The target was a cell division protein from Bacilli.

Target sequence: MMPVIIHITYIKAPIEVCFNLARSVEAHMKTTSQTNERAVDGVITGLFEKGDCVTWEATHFGVKQRLTAKIIEMVRPNFFIDVQVKGAFQSFTHTHEFTEIHYGTMMKDTFVYHAPFGIIGRVADKLFLEKYMQGFIESRSNELKHLAELRMREMKSE

Starting nanobody, numbered sequentially along the chain: EVQLVESGGGLVQAGGSLRLSCAASGFTFSSHTMGWYRQAPGKQRVVVASIDTDGDPQYPDSVKGRFTISRDNAKNTVYLQMNSLKPEDTAVYYCAKIATYYRNDKNHWGQGTQVTVSS

Folding the sequences together gives this model.
């Protein structure tokens, strides 16, 4: 059974701001302070579009690792989907969904993956990886929320 | 209206150098990330350099160490210094104003300048 991680974030910002923030290379790098994630190949700046590939280099467990993802679907401003093309997982799919609500945006992240081959595939390692990925997604989502809400304060002062 | 005009392309032998320039107008240049993209025949347009508003550059691995992007905010100009050129660098090079995440925005492109690297 493939682990499924679902995280919902409520953001006091318009849906278009949240959607564009989630597909921004620059915002991604700003919201991954724990892993120092950087775009090193493919689309290294600006906003992702359907069909774009990006190679991320990040530090996990003290080791620099690379992961190449591709945007396979995008419907603005409601969702986009990226998948692993090359990396440590056997596979992953990350669905980003955005719904307009009374006071802003509900952002829903659904991450479905197969653990890496070998020793990492053991039951204990799978539970550890799931907890790690849950924490990582929660942290990134909270940083994205903070950045979106900060941007709204800046726009009001303009 | 956003206008981006590239110059400096041409024919050069492998191992050679070229410096591209892009004159920008119609927007507040100092407030935008700028980039250089290239498109070889039959291929997708891909980024080869970007430079943010603080002057911090980024490069994909394929050109890192060979290409240098810089900007002159007083002249509304972005540059690409290309060294150690290879035949695989042959492409039309486009200057770009990079879309921001807080607007319904798209990249804006110049008309492009041809760079041809002969072996």
């Amino acid at each position: 059974m493939m682990p499924v991680i679902i995280h919902i974030t409520y953001i006091k910002a318009p849906i278009e701001v949240c959607f564009n923030l989630a597909r921004s290379v620059e915002a991604h790098m700003k919201t991954t302070s724990q892993t120092n994630e950087r775009a090193v190949d493919g689309v290294i700046t600006g906003l992702f579009e359907k069909g774009d590939c990006v190679t991320w280099e990040a530090t996990h467990f003290g080791v620099k690792q690379r992961l190449t993802a591709k945007i396979i679907e995008m419907v603005r401003p409601n969702f986009f989907i990226d998948v692993q093309v090359k990396g440590a997982f056997q596979s992953f799919t990350h669905t980003h969904e955005f719904t307009e609500i009374h006071y802003g945006t509900m952002m829903k992240d659904t991450f479905v993956y197969h653990a890496p081959f070998g020793i990492i595939g053991r039951v204990a390692d799978k539970l550890f990886l799931e907890k790690y990925m849950q924490g990582f997604i929660e942290s990134r989502s909270n940083e994205l929320k903070h950045l979106a809400e900060l941007r709204m304060r800046e726009m009001k002062s303009e | 209206e956003v206008q981006l005009v590239e110059s400096g392309g041409g024919l050069v032998q492998a191992g050679g150098s070229l410096r591209l320039s892009c004159a920008a107008s119609g927007f507040t240049f100092s407030s935008h990330t700028m980039g250089w993209y290239r498109q070889a025949p039959g291929k997708q347009r891909v980024v080869v350099a970007s430079i943010d508003t603080d002057g911090d550059p980024q490069y994909p691995d394929s050109v890192k160490g060979r290409f240098t992007i810089s900007r002159d905010n007083a002249k509304n100009t972005v540059y690409l210094q290309m060294n150690s050129l290879k035949p695989e660098d042959t492409a039309v090079y486009y200057c770009a104003k990079i879309a921001t995440y807080y607007r319904n925005d798209k990249n804006h492109w110049g008309q492009g300048t041809q760079v041809t690297v002969s072996s």

All structures and binding effects described here were computed, not measured.

## Round 1: A99L

A99L enlarged a residue in the binder's CDR3 that rested against target Leu47. The mutant was predicted to bind more weakly than its parent, the starting design, and was dropped. It could not be placed reliably on the target, so crowding near Leu47 was only a possible explanation.

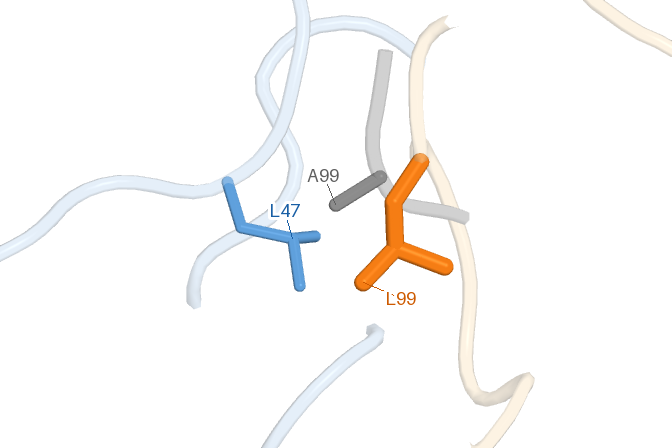
A99L beside target Leu47, with the old side chain in gray, the new one in orange and the target in blue. Throughout, dashed lines are the polar contacts of just the one model drawn; the text follows the consensus of the predictions, so the two can differ.

## Round 2: Y101L

Y101L removed a CDR3 aromatic ring that lay against target Asn20, Leu21, Ser24 and Ala27. It underperformed in silico, and the parent was retained. No dependable bound arrangement emerged; leucine may have been too small to cover this patch.

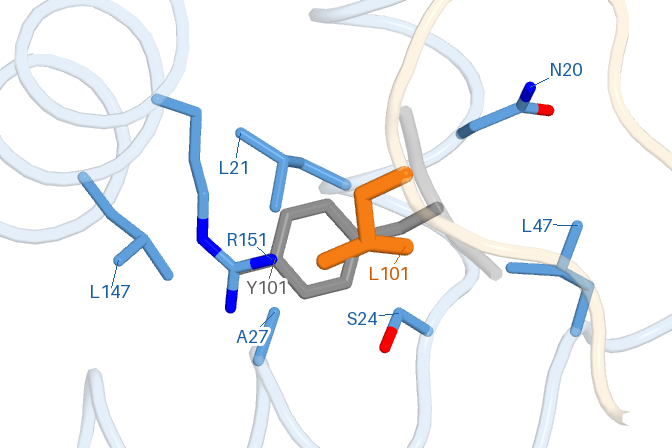
Y101L with target Asn20, Leu21, Ser24, Ala27 and nearby residues.

## Round 3: I98V

I98V shortened a CDR3 side chain that contacted Thr45 in a target loop. The variant was predicted to bind more tightly and became the parent. Valine kept the Thr45 contact. Binder Thr100 and Tyr101 now reached target Glu26, while Tyr101 left target Asn20 and binder Asp61 lost its salt bridge to target Arg66. A shift in how the binder sat may have helped, but these contacts gave no clear reason.

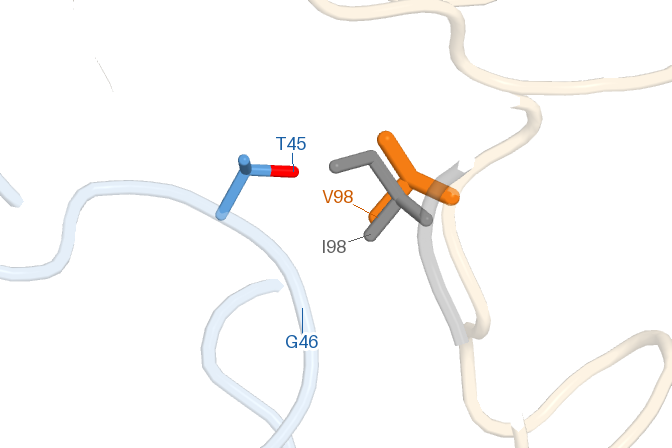
I98V beside target Thr45 and Gly46.

## Round 4: Y101I

Y101I put a branched aliphatic side chain in place of the tyrosine, which in this parent touched target Leu21, Ser24, Glu26, Ala27, Lys30 and Leu147. Predicted binding was far weaker, and the mutation was discarded. As with leucine, the placement was uncertain, suggesting that hydrophobicity could not substitute for a broad ring.

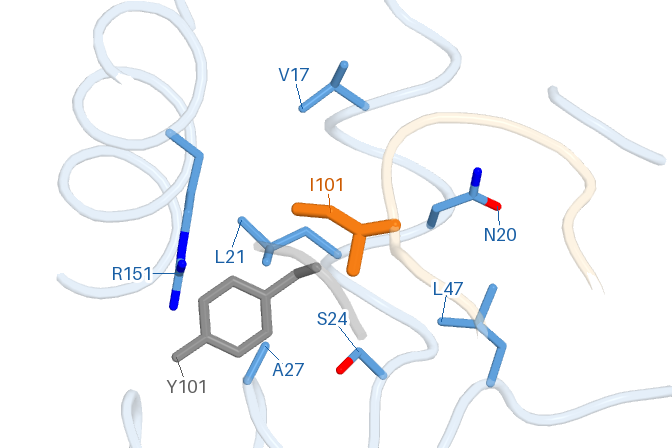
Y101I among target residues including Asn20, Leu21, Ser24 and Ala27.

## Round 5: Q58N/Y59M

Q58N/Y59M altered adjacent CDR2 residues. Gln58 had leaned on target Ile44, whereas Tyr59 only grazed target Val40 and Ile44. The pair outperformed the parent in silico and was carried forward.

Asn58 kept the Ile44 contact and hydrogen-bonded to the backbone of Ala39 in a target strand; Met59 stayed peripheral. In the binder's framework, Pro60 replaced Asp61 against target Asp41, Asp61 regained its salt bridge, and Lys64 no longer lay near the like-charged target Arg66. The shorter amide may have suited the strand, although neither mutation was tested alone.

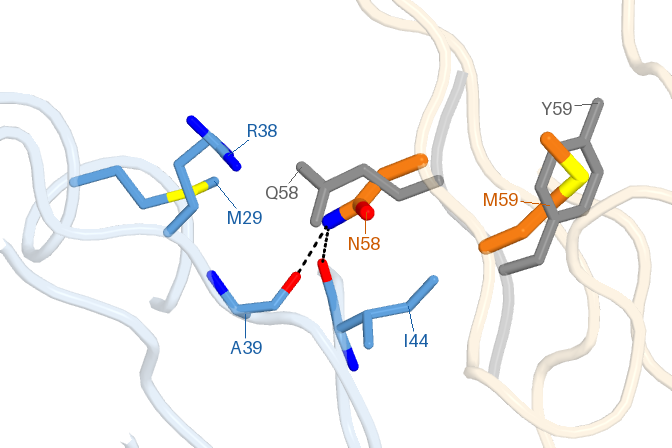
Q58N/Y59M with target Met29, Arg38, Ala39 and Ile44.

## Round 6: Y102W

Y102W replaced a CDR3 tyrosine that made a hydrogen bond to target Lys30 and a backbone hydrogen bond with target Arg151. Predicted binding was essentially unchanged, so the parent stood. Tryptophan lay against Arg151 without either bond, perhaps trading polar interactions for packing of similar value.

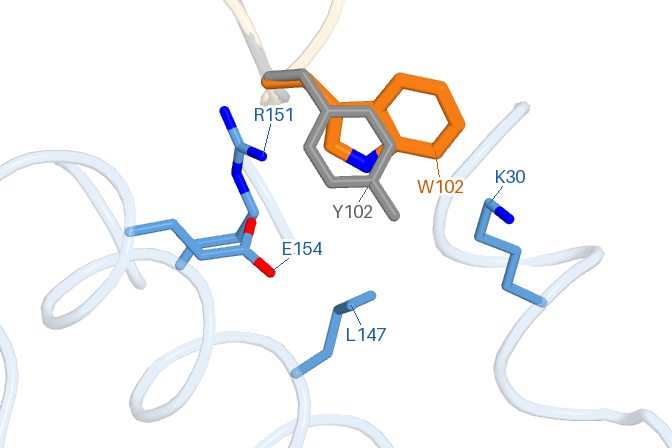
Y102W with target Lys30, Leu147, Arg151 and Glu154.

## Round 7: Y101W

Y101W enlarged the CDR3 ring that contacted target Leu21, Ser24, Glu26, Ala27 and Leu147. This design was predicted to bind more tightly and replaced the parent. Tryptophan gave up Glu26 and Ala27 but kept the rest and added target Val17, Asn20, Ala148 and Arg151. Its broad indole probably spanned the nonpolar surface of these helices more fully.

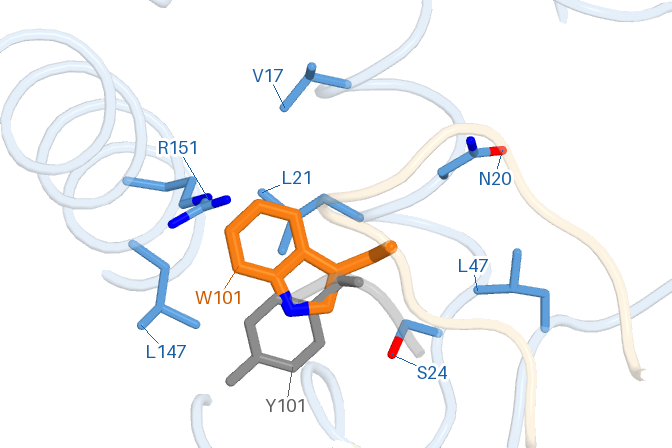
Y101W among target residues including Val17, Leu21, Leu147 and Arg151.

## Round 8: N58D/V98A

N58D/V98A placed a charge on the CDR2 residue that engaged target Ala39 and Ile44, and trimmed the CDR3 valine resting on target Thr45. The variant underperformed by a wide margin in silico and was dropped. No reliable complex was obtained. Aspartate cannot donate a side-chain hydrogen bond as asparagine does, and alanine offers less packing surface, so either change could have contributed.

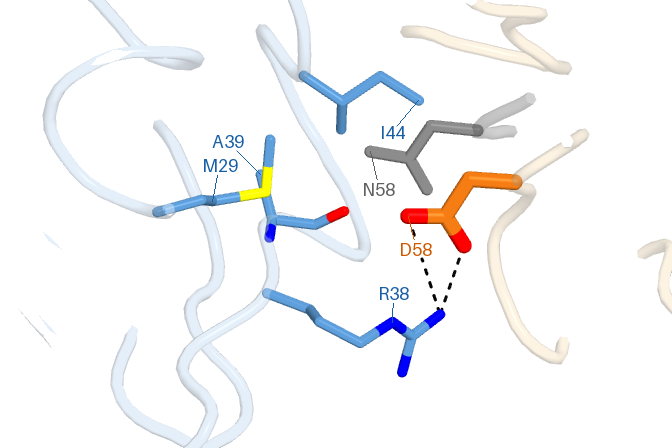
N58D with target Met29, Arg38, Ala39 and Ile44.

## Round 9: T100V/Y102F

T100V/Y102F removed two CDR3 hydroxyls, from Thr100, which brushed target Leu47, and Tyr102, which lay against target Arg151. The pair performed on a par with the parent in silico and was not adopted. Val100 made no consistent contact, Phe102 stayed on Arg151, and binder Asp61 came near the like-charged target Asp41. Neither hydroxyl appeared essential.

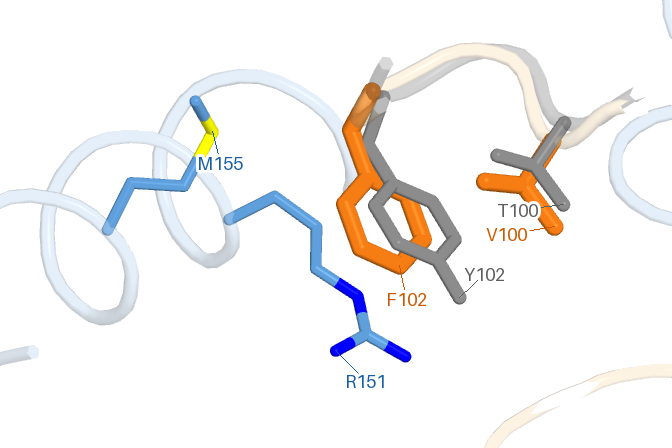
T100V/Y102F with target Arg151 and Met155.

## Round 10: P57Y/A99D

P57Y/A99D changed a CDR2 proline that scarcely reached target Arg38 and the CDR3 alanine on target Leu47. The mutant was predicted to bind far more weakly, and the parent was kept.

Tyr57 formed a backbone hydrogen bond with Arg38, and binder Asp52 and Asp54 formed salt bridges with target Lys30. However, Asp99 only skimmed target Gly46 and Leu47, binder Asn58 left target Ile44, and binder Trp101 lost target Asn20 and Ser24. A charge beside nonpolar Leu47 was a plausible cost, as was losing the rigid proline; the two were not separated.

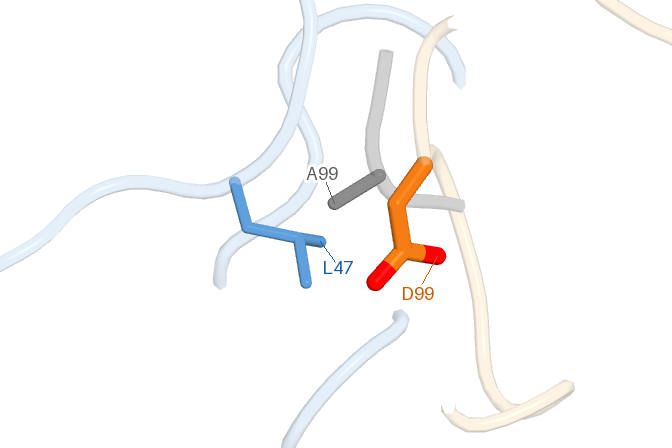
A99D beside target Leu47.

## Round 11: V98I/W101Y

V98I/W101Y restored two starting CDR3 residues, replacing the valine on target Thr45 and the tryptophan spanning the target helices. It underperformed in silico and was set aside. Ile98 still met Thr45, and binder Arg103 gained a backbone hydrogen bond with target Asn20, but Tyr101 covered only target Asn20, Leu21 and Ser24. The result agreed with rounds 3 and 7, though each reversal's share was unknown.

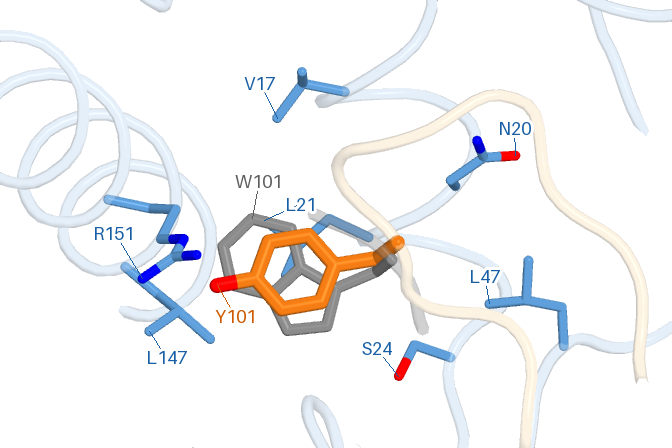
W101Y with target residues including Val17, Asn20, Leu21 and Leu147.

## Round 12: V98H

V98H introduced a polar ring where valine contacted target Thr45. Predicted binding stayed about level, and valine was retained. Histidine hydrogen-bonded to Thr45 and touched target Gly46, while binder Asp52 and Asp54 paired with target Lys30. Losses may have offset these gains, including binder Ala99's contact with target Leu47 and the backbone hydrogen bond between binder Asp61 and target Val40.

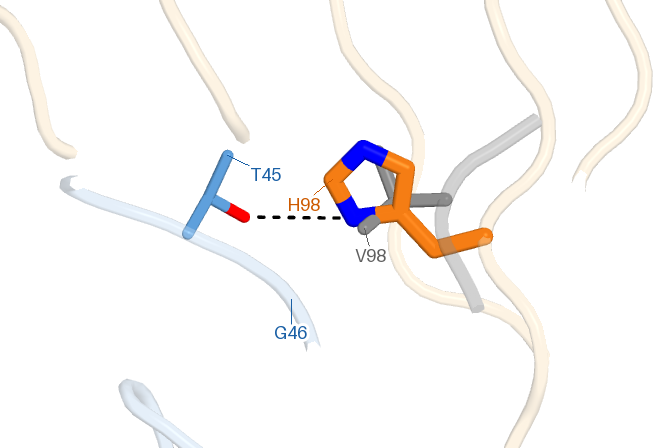
V98H beside target Thr45 and Gly46.

## Round 13: Y102F

Y102F, this time alone, removed the hydroxyl from the CDR3 ring on target Arg151. It made no appreciable difference in silico, leaving the parent in place. Phenylalanine preserved the contact, which suggested that the ring was sufficient.

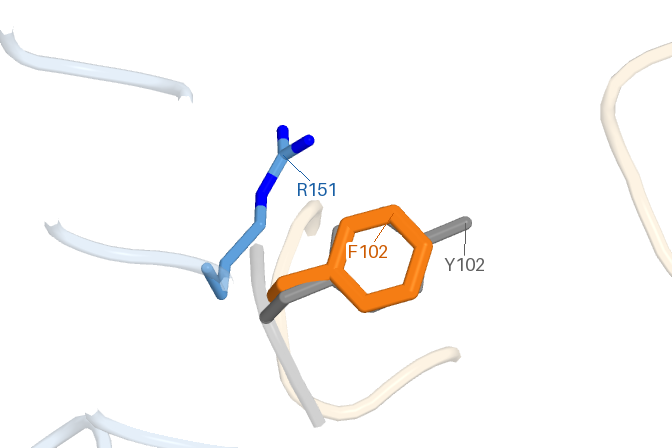
Y102F beside target Arg151.

## Round 14: N58Q/W101Y

N58Q/W101Y lengthened the CDR2 amide bonded to target Ala39 and shrank the CDR3 ring lying across the target helices. Weaker binding was predicted, and neither mutation was kept. Gln58 lost the hydrogen bond and only brushed target Met29, Ala39 and Ile44. Tyr101 hydrogen-bonded to target Arg151 and reached Glu26 and Ala27, but left Val17, Asn20, Leu147 and Ala148. Losses at either site could have accounted for the decline.

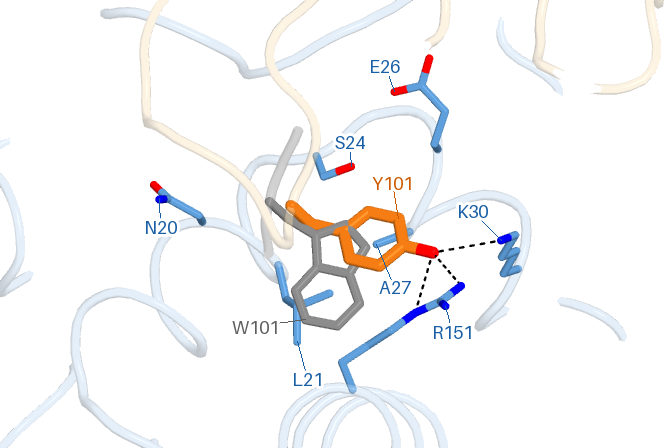
W101Y with target residues including Leu21, Glu26, Ala27 and Arg151.

## Round 15: W101V

W101V substituted a small side chain for the indole that touched target Val17, Asn20, Leu21, Ser24, Leu147, Ala148 and Arg151. It was predicted to bind far more weakly and was discarded. Valine reached only Asn20 and Leu21. New contacts from binder Asp54 and Tyr102 to target Lys30 and Met155, respectively, apparently could not replace the lost coverage.

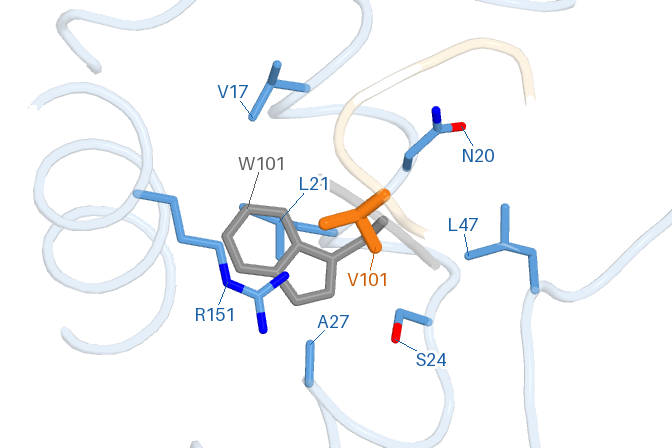
W101V among target residues including Val17, Asn20, Leu21 and Arg151.

## Round 16: A99M

A99M put a long, flexible side chain where alanine met target Leu47. The mutant underperformed severely in silico, and the parent was retained. Methionine made only glancing contact with target Gly46 and Leu47. Binder Thr100 engaged target Ser24 and Glu26, but binder Trp101 lost target Val17, Asn20 and Ser24. The added bulk probably displaced CDR3, which would also fit the leucine result.

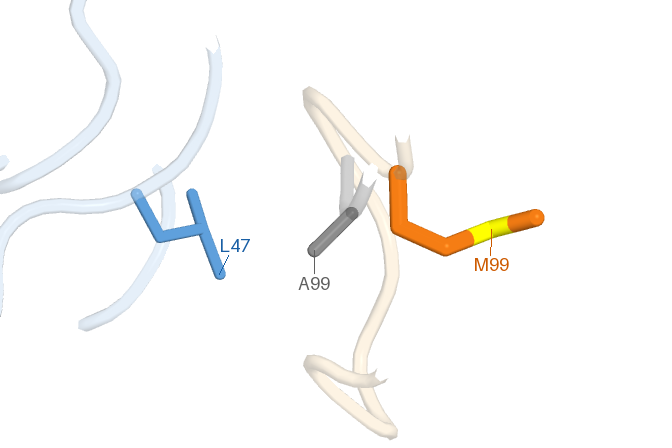
A99M beside target Leu47.

## Final design and target preferences

The best design was the parent established in round 7, carrying Q58N/Y59M/I98V/Y101W. It was predicted to bind far more tightly than the starting nanobody, with moderate confidence in the modelled interface.

Final sequence: EVQLVESGGGLVQAGGSLRLSCAASGFTFSSHTMGWYRQAPGKQRVVVASIDTDGDPNMPDSVKGRFTISRDNAKNTVYLQMNSLKPEDTAVYYCAKVATWYRNDKNHWGQGTQVTVSS

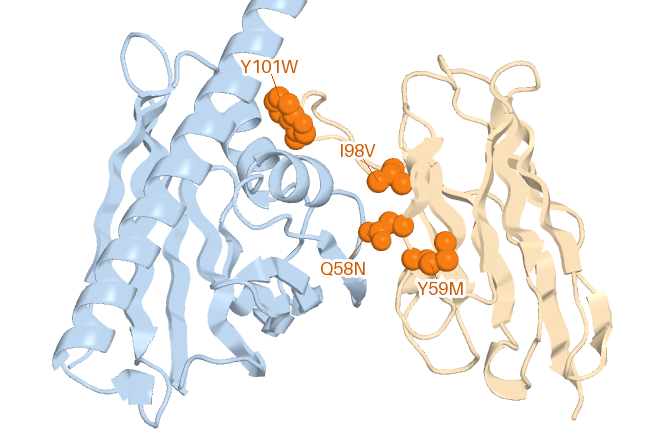
The final complex, with the target in pale blue, the binder in pale orange and side chains that differ from the start as orange spheres.

The predictions favored a large aromatic at binder position 101, covering the target helices around Leu21 and Leu147: tryptophan surpassed tyrosine, and aliphatic replacements fared poorly. Against the target loop, they favored alanine at binder position 99 and valine over isoleucine at 98, where histidine was also tolerated. Each aromatic tried at 102 served similarly against target Arg151.

Along the target strand, the preferred design used Asn58, introduced together with Met59, to bond to the backbone of target Ala39. Binder Val47, Ser50 and Pro60 rested on target Ile44, Thr45 and Asp41, respectively, and binder Asp61 engaged target Val40 and Arg66, though these binder positions were never varied.

The predictions argued against shrinking residue 101, enlarging residue 99, and the combinations N58D/V98A and P57Y/A99D. Added salt bridges to target Lys30 did not rescue designs that lost packing at position 101.